Biochemist: We start with a 91-residue minibinder against a ribbon-helix-helix CopG domain-containing protein from Lachnospiraceae.

Target: MQKDNIKHTFTVRLSEETANICAAGMAIDDCRSRNEFIEKAIKYYVGYLSADKDKLVLGEQIQKLVESSVKSSESRLSNQTFRIAVELAKLQRILSFYCQIDEETLTQLHRVCEKEVKNINGALSLEDIIRHEK

Starting binder: MSKKIRIEIARFLLEIAENILKQNPSLKDPPIVFILLSILNTAIMIIKSIGESEETKKLKERAKKVLEEIEKKQKGGYFPGLRDFARKLLN

Backbone model:
Amino acid sequence: MQKDNIKHTFTVRLSEETANICAAGMAIDDCRSRNEFIEKAIKYYVGYLSADKDKLVLGEQIQKLVESSVKSSESRLSNQTFRIAVELAKLQRILSFYCQIDEETLTQLHRVCEKEVKNINGALSLEDIIRHEK
Amino acid sequence: MSKKIRIEIARFLLEIAENILKQNPSLKDPPIVFILLSILNTAIMIIKSIGESEETKKLKERAKKVLEEIEKKQKGGYFPGLRDFARKLLN
């Protein structure tokens, strides 16, 4: 019980501007001590950094998928869509683990994705045939 | 992963979906539509996993608007099963 409240002590030096912001923040948040406010701010900032880092990684991967889809010719569209589906499935499984997405629902989504990727291949082939029948 | 981080990830995925819509007014490219619907479904599944709150209600409304815009731009278009899947998740 009391071991859960062990506090570590170290010195923090703040600029005059930051110290004023801290004092203003304590009044807004109704904190009784500077240590309490600083502890809350540290927890909040670490949470912000973690979310921001994860967003950057996800954004880069999705941007690559979009860029690759723009570069393909229509005759290669089915292969590229299949590759994108594989990479998205990997990302979704990782996110399922970390974001607690229901696994049965994710499996159902992947079945719909597989079916529709196969259907688009057939639709594109028919469209090419019709276009050439002119 | 904390509830706050999951909310931020879902919000970010919705931002990406909204940007794809803005950059692709006609939604004529099947791979882009597939990416868009996949990202949207992923965001909705995360929103559902978090549960009901003021923040998740706002995210759910944003997701509904994205889906409505997709349906408007792509009436009878690509990947109707993925659109139906997202609609069911939002109900």

How does the binder sit?

Structural biologist: Its second helix lays Phe34, Ile35, Ile39, Met45 and Ile46 against a largely hydrophobic surface of the target. Its first helix reaches target Leu58, Ile62 and Cys99, while its fourth meets the stretch from target Thr105 to Glu116. These structures and every effect on binding are computed rather than measured, however believable they seem.

Biochemist: Take P30D. Binder Pro30 begins helix 2, against target Leu77 and Ile120. What happens?

Structural biologist: Predicted affinity falls, and no reliable pose emerges. A carboxylate probably suits those nonpolar neighbours poorly. The starting design remains our reference, the best so far, on which each variant is built.

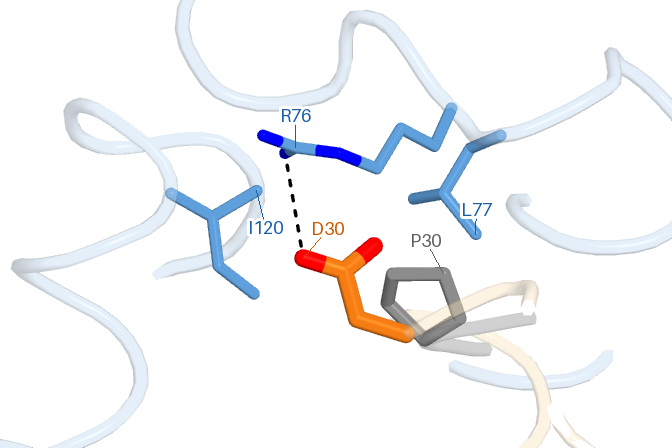
P30D near target Leu77 and Ile120, with the old side chain gray, the new one orange and target residues blue. Each close-up shows one of several predicted models, with close polar atoms joined by dashes; a bond that most other predictions lack is treated as absent in the text.

Biochemist: And G81Q? In binder helix 4, Gly81 hydrogen-bonds through its backbone to target Glu116.

Structural biologist: Predicted affinity falls here too, with the binder's placement uncertain. A side chain may hinder that close backbone approach.

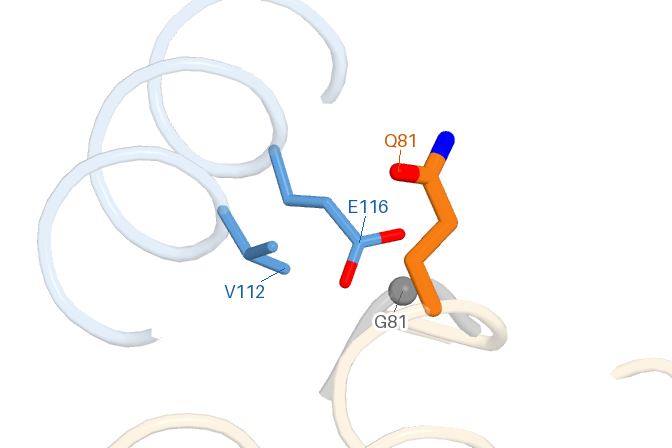
G81Q beside target Val112 and Glu116.

Biochemist: What about D29N, at a binder loop residue with no consistent target contact?

Structural biologist: Predicted affinity rises sharply, making this the reference. Asn29 only grazes target Ser69, so contacts hardly explain the gain. Removing a negative charge beside the interface may help.

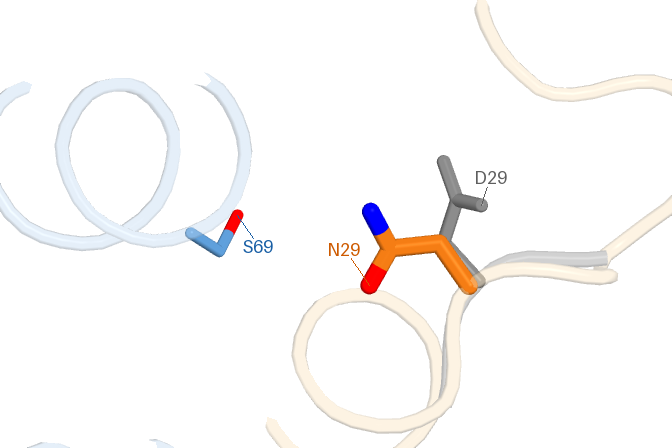
D29N next to target Ser69.

Biochemist: I39D replaces the helix 2 isoleucine that rests on target Ile62.

Structural biologist: That brings a steep fall in predicted affinity and no dependable pose. Burying a charge against a hydrocarbon side chain is probably costly.

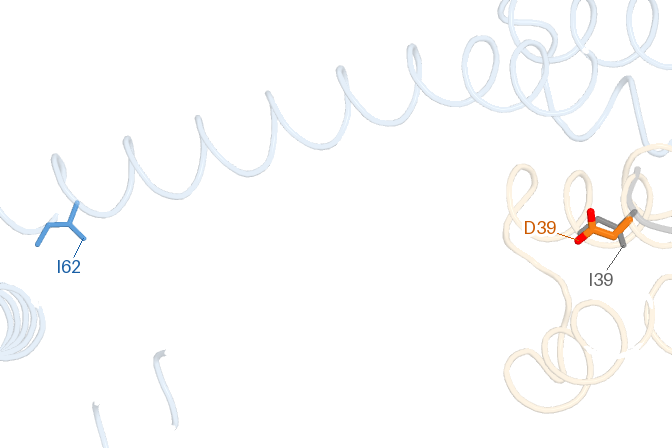
I39D facing target Ile62.

Biochemist: How about F12P/F85Y? Binder Phe12 touches target Lys55, Leu58 and Gly59, and binder Phe85 touches target Thr105, Gln108, Leu109 and Val112.

Structural biologist: Predicted affinity falls a long way, and the binder cannot be placed with confidence. Proline likely disrupts helix 1 while removing aromatic packing, though the tyrosine could contribute.

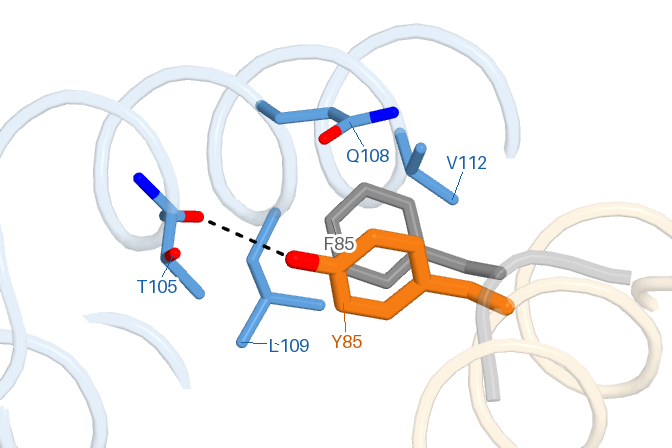
F85Y among target Thr105, Gln108, Leu109 and Val112.

Biochemist: Next is E8K/K75D/F79G/G81D. Binder Glu8 forms a salt bridge with target Lys55, and binder Lys75 has no regular partner. Binder Phe79 covers target Thr81, Glu116 and Ile120, and binder Gly81 has its backbone bond.

Structural biologist: Predicted affinity falls heavily, leaving no trustworthy pose. Binder Lys8 and Asp81 could repel target Lys55 and Glu116, respectively, and an aromatic ring is lost, but these effects cannot be separated.

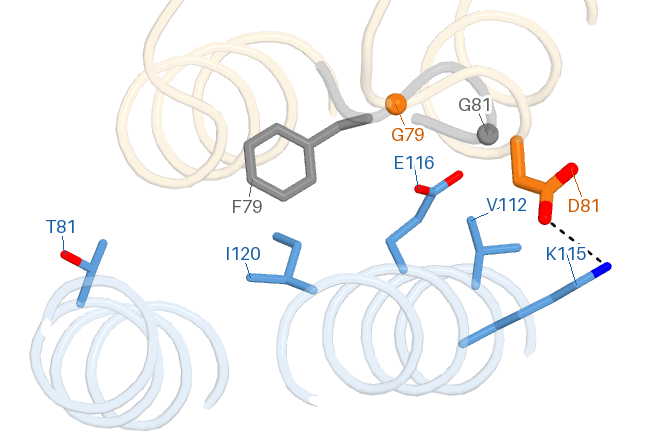
G81D and F79G near target Thr81, Glu116 and Ile120.

Biochemist: Consider I9Y/S38F/S49Y/L89H. Binder Ile9 touches target Cys99, whose backbone hydrogen-bonds to binder Ser49. Binder Ser38 skims target Leu88, Gln92 and Cys113, and binder Leu89 skims target Thr105.

Structural biologist: Predicted affinity falls. Yet binder Tyr9 bonds to target Ala51's backbone and packs more widely, while binder Phe38 presses on the serine's neighbours and His89 stays peripheral. Binder Tyr49 meets target Gln100 but gives up the backbone bond, and binder Leu13 leaves target Leu58. Those losses may outweigh the added packing.

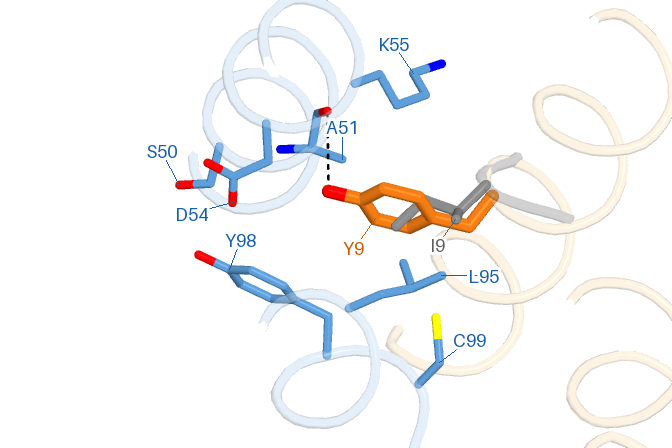
I9Y among target Ala51, Lys55, Leu95, Tyr98 and Cys99.

Biochemist: And I20V, where the helix 1 isoleucine just brushes target Val66?

Structural biologist: Predicted affinity holds about level, so the reference stands. Valine makes the same light contact, suggesting that the missing methyl group matters little.

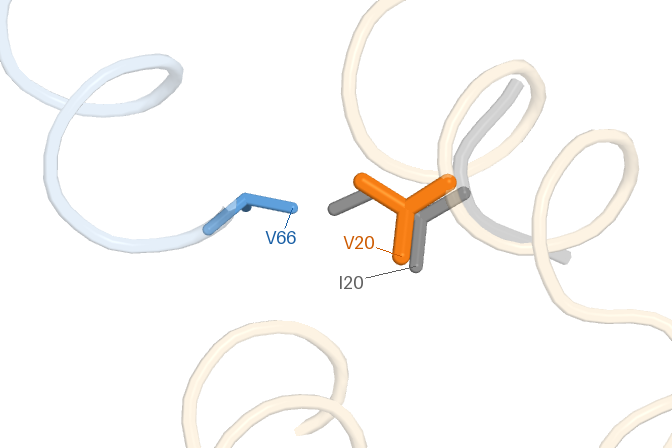
I20V beside target Val66.

Biochemist: P31N/S38N changes helix 2. Binder Pro31 lies against target Leu77 and Gln80, and binder Ser38 still has only its glancing contacts.

Structural biologist: Predicted affinity rises, and both edits enter the reference. Binder Asn31 hydrogen-bonds to target Gln80 and Thr81 and touches Ser69 and Ile84. Binder Asn38 bonds to target Gln92 and rests on Leu88. The amides plausibly satisfy polar groups within this greasy surface, though neither edit can be credited alone.

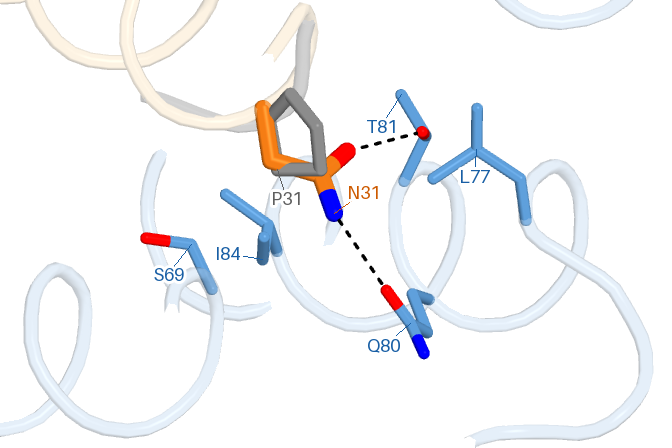
P31N with target Ser69, Leu77, Gln80, Thr81 and Ile84.

Biochemist: What of K4E/I5K/I39L/E54K? Binder Lys4 hydrogen-bonds to target Tyr44, binder Ile5 touches target Gly47 and Ala51, and binder Ile39 meets target Ile62. Glu54, in binder helix 3, has no stable contact.

Structural biologist: With these, predicted affinity rises, giving a new reference. Binder Lys5 forms a salt bridge with target Asp54 and bonds to target Ser50's backbone, while binder Lys54 bonds to target Asp29's backbone. Binder Glu4 lies against target Lys43 and Tyr44, and binder Leu39 keeps the isoleucine's contact. Better polar pairing may explain the combined gain.

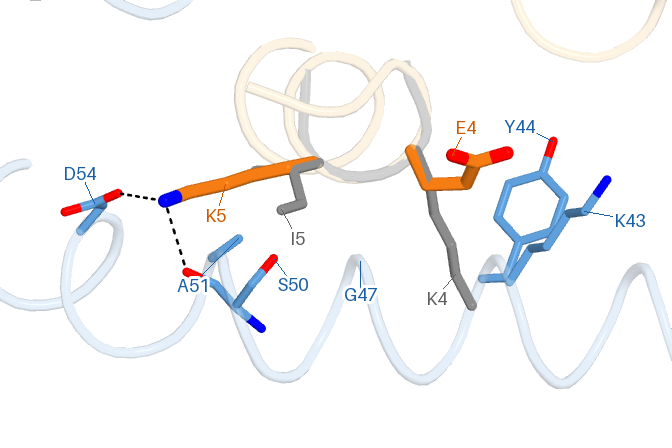
I5K and K4E near target Lys43, Tyr44, Ser50 and Asp54, with the old binder laid onto the new pose.

Biochemist: Now F34T/T42H. Binder Phe34 sits among target Thr81, Ile84, Ala85, Leu88, Cys113 and Val117, and binder Thr42 hydrogen-bonds to target Gln92.

Structural biologist: The fall in predicted affinity is large. Binder Thr34 scarcely reaches target Leu88 and Cys113, and binder His42 trades the hydrogen bond for contact with target Leu95. Emptying the phenylalanine's pocket is a likely cause, though both edits may hurt.

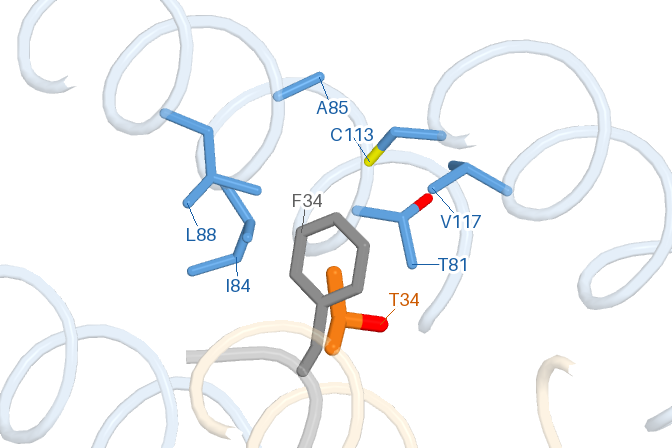
F34T amid target Ile84, Ala85, Leu88, Cys113 and Val117.

Biochemist: And M45L/F79G? Binder Met45 contacts target Ile101, Thr105, Leu106 and Leu109, while binder Phe79 now covers target Thr81 and Glu116.

Structural biologist: Predicted affinity falls. The leucine misses target Leu109, and the glycine keeps only a faint touch on target Glu116. Thinner packing at either site could be responsible.

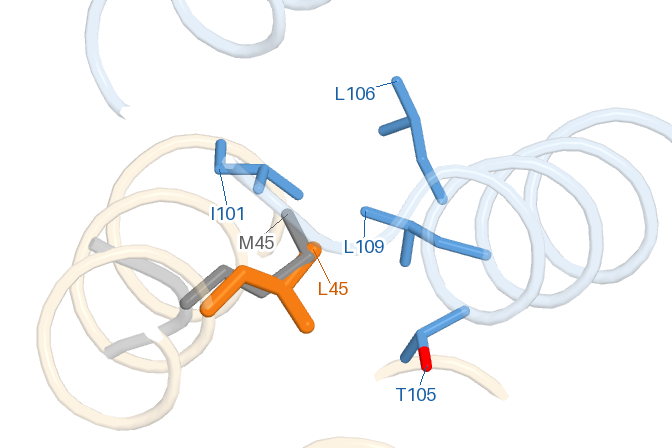
M45L against target Ile101, Thr105, Leu106 and Leu109.

Biochemist: E4P puts proline into helix 1, where binder Glu4 leans on target Lys43 and Tyr44.

Structural biologist: Predicted affinity is essentially unchanged, and the reference keeps glutamate. Proline touches the same residues and is probably tolerated because it lies near the helix's start.

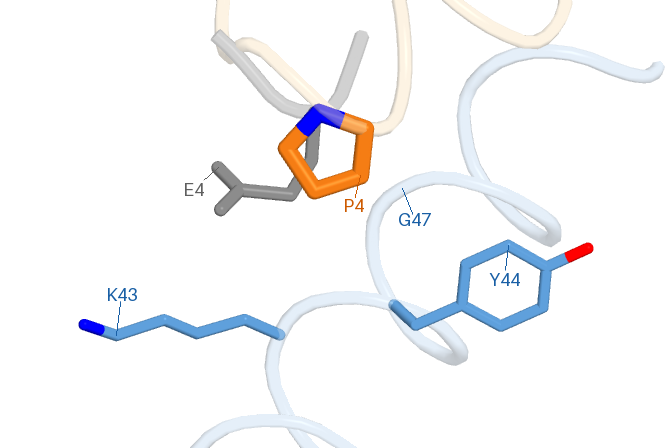
E4P beside target Lys43 and Tyr44.

Biochemist: Then I20T/N29Y/I46Y/L82R. Binder Ile20 now packs against target Val66, and binder Asn29 bonds to target Ser69's backbone. Binder Ile46 touches target Cys99 and Ile101. Binder Leu82 touches target Val112 and Cys113, its backbone bonding to target Glu116.

Structural biologist: Predicted affinity falls sharply, with no convincing pose. Arginine in a nonpolar patch and crowding by tyrosine are possible causes, but neither is isolated.

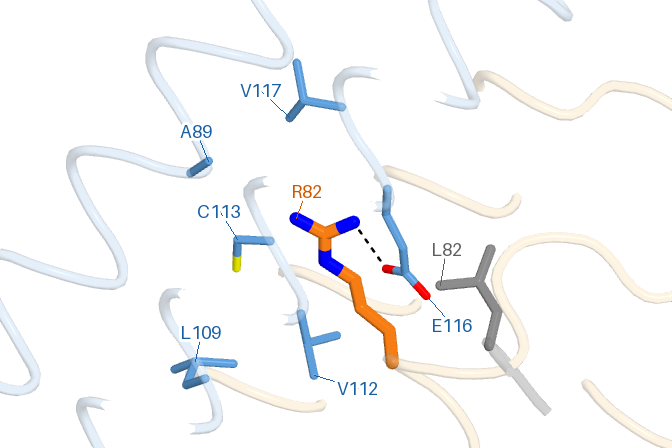
L82R near target Val112, Cys113 and Glu116.

Biochemist: What does R6I do? Binder Arg6 lies on target Cys99 and hydrogen-bonds to target Gln100.

Structural biologist: It leaves predicted affinity about the same, so arginine stays. Isoleucine retains the packing without the bond, suggesting that the bond adds little.

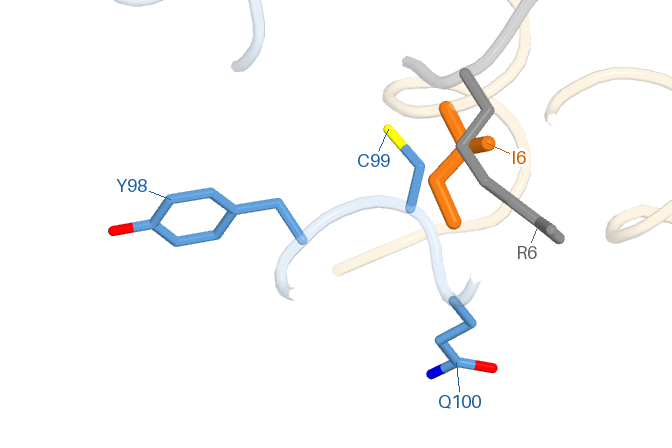
R6I beside target Cys99 and Gln100.

Biochemist: And E8F/I35E/E55P/L82F? Binder Glu8 meets target Tyr48 and Lys55, and binder Ile35 nestles against target Leu65, Val66 and Ile84. Binder Glu55 hydrogen-bonds to target Tyr44, and binder Leu82 sits as before.

Structural biologist: Predicted affinity falls greatly, and the pose is unresolved. A buried glutamate, a proline in helix 3, a lost salt bridge or extra bulk could each contribute.

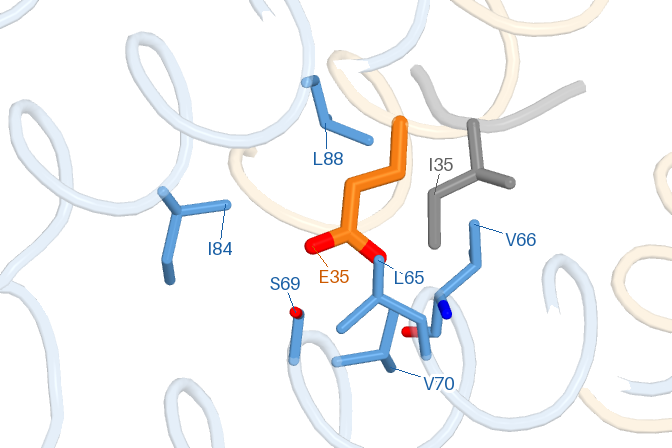
I35E among target Leu65, Val66 and Ile84.

Biochemist: Which design comes out best overall?

Structural biologist: The one carrying K4E/I5K/D29N/P31N/S38N/I39L/E54K. Its predicted affinity is far above the start's, and its interface is modelled with confidence.

Final binder: MSKEKRIEIARFLLEIAENILKQNPSLKNPNIVFILLNLLNTAIMIIKSIGESKETKKLKERAKKVLEEIEKKQKGGYFPGLRDFARKLLN

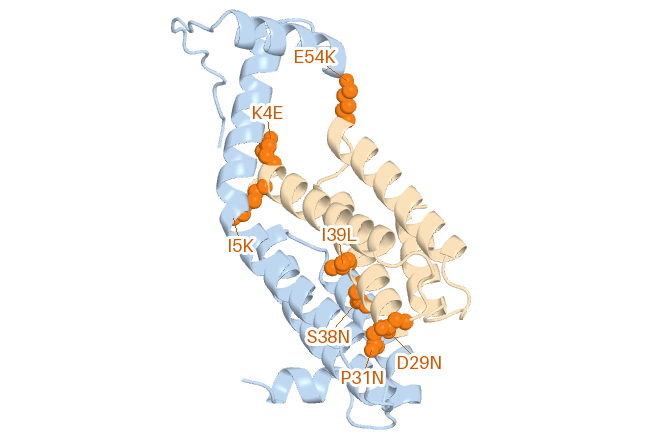
The final complex, with the target pale blue, the binder pale orange and side chains that differ from the start as orange spheres.

Biochemist: So what does this target want from a binder?

Structural biologist: The predictions favor a hydrophobic ridge on binder helix 2: a large ring at 34, aliphatic side chains at 35, 39 and 46, and methionine's reach at 45. Binder Phe12, Phe79, Leu82 and Phe85 flank it. They also favor asparagine over aspartate at binder position 29, small amides at 31 and 38, and lysines at 5 and 54, although only the first of these is shown by an edit on its own.

Binder positions 4, 6 and 20 tolerate some change. The predictions argue for keeping binder Pro30 and Gly81, and against putting charge on the hydrophobic face, placing proline mid-helix, shrinking the aromatic anchors or assuming that more bulk will help.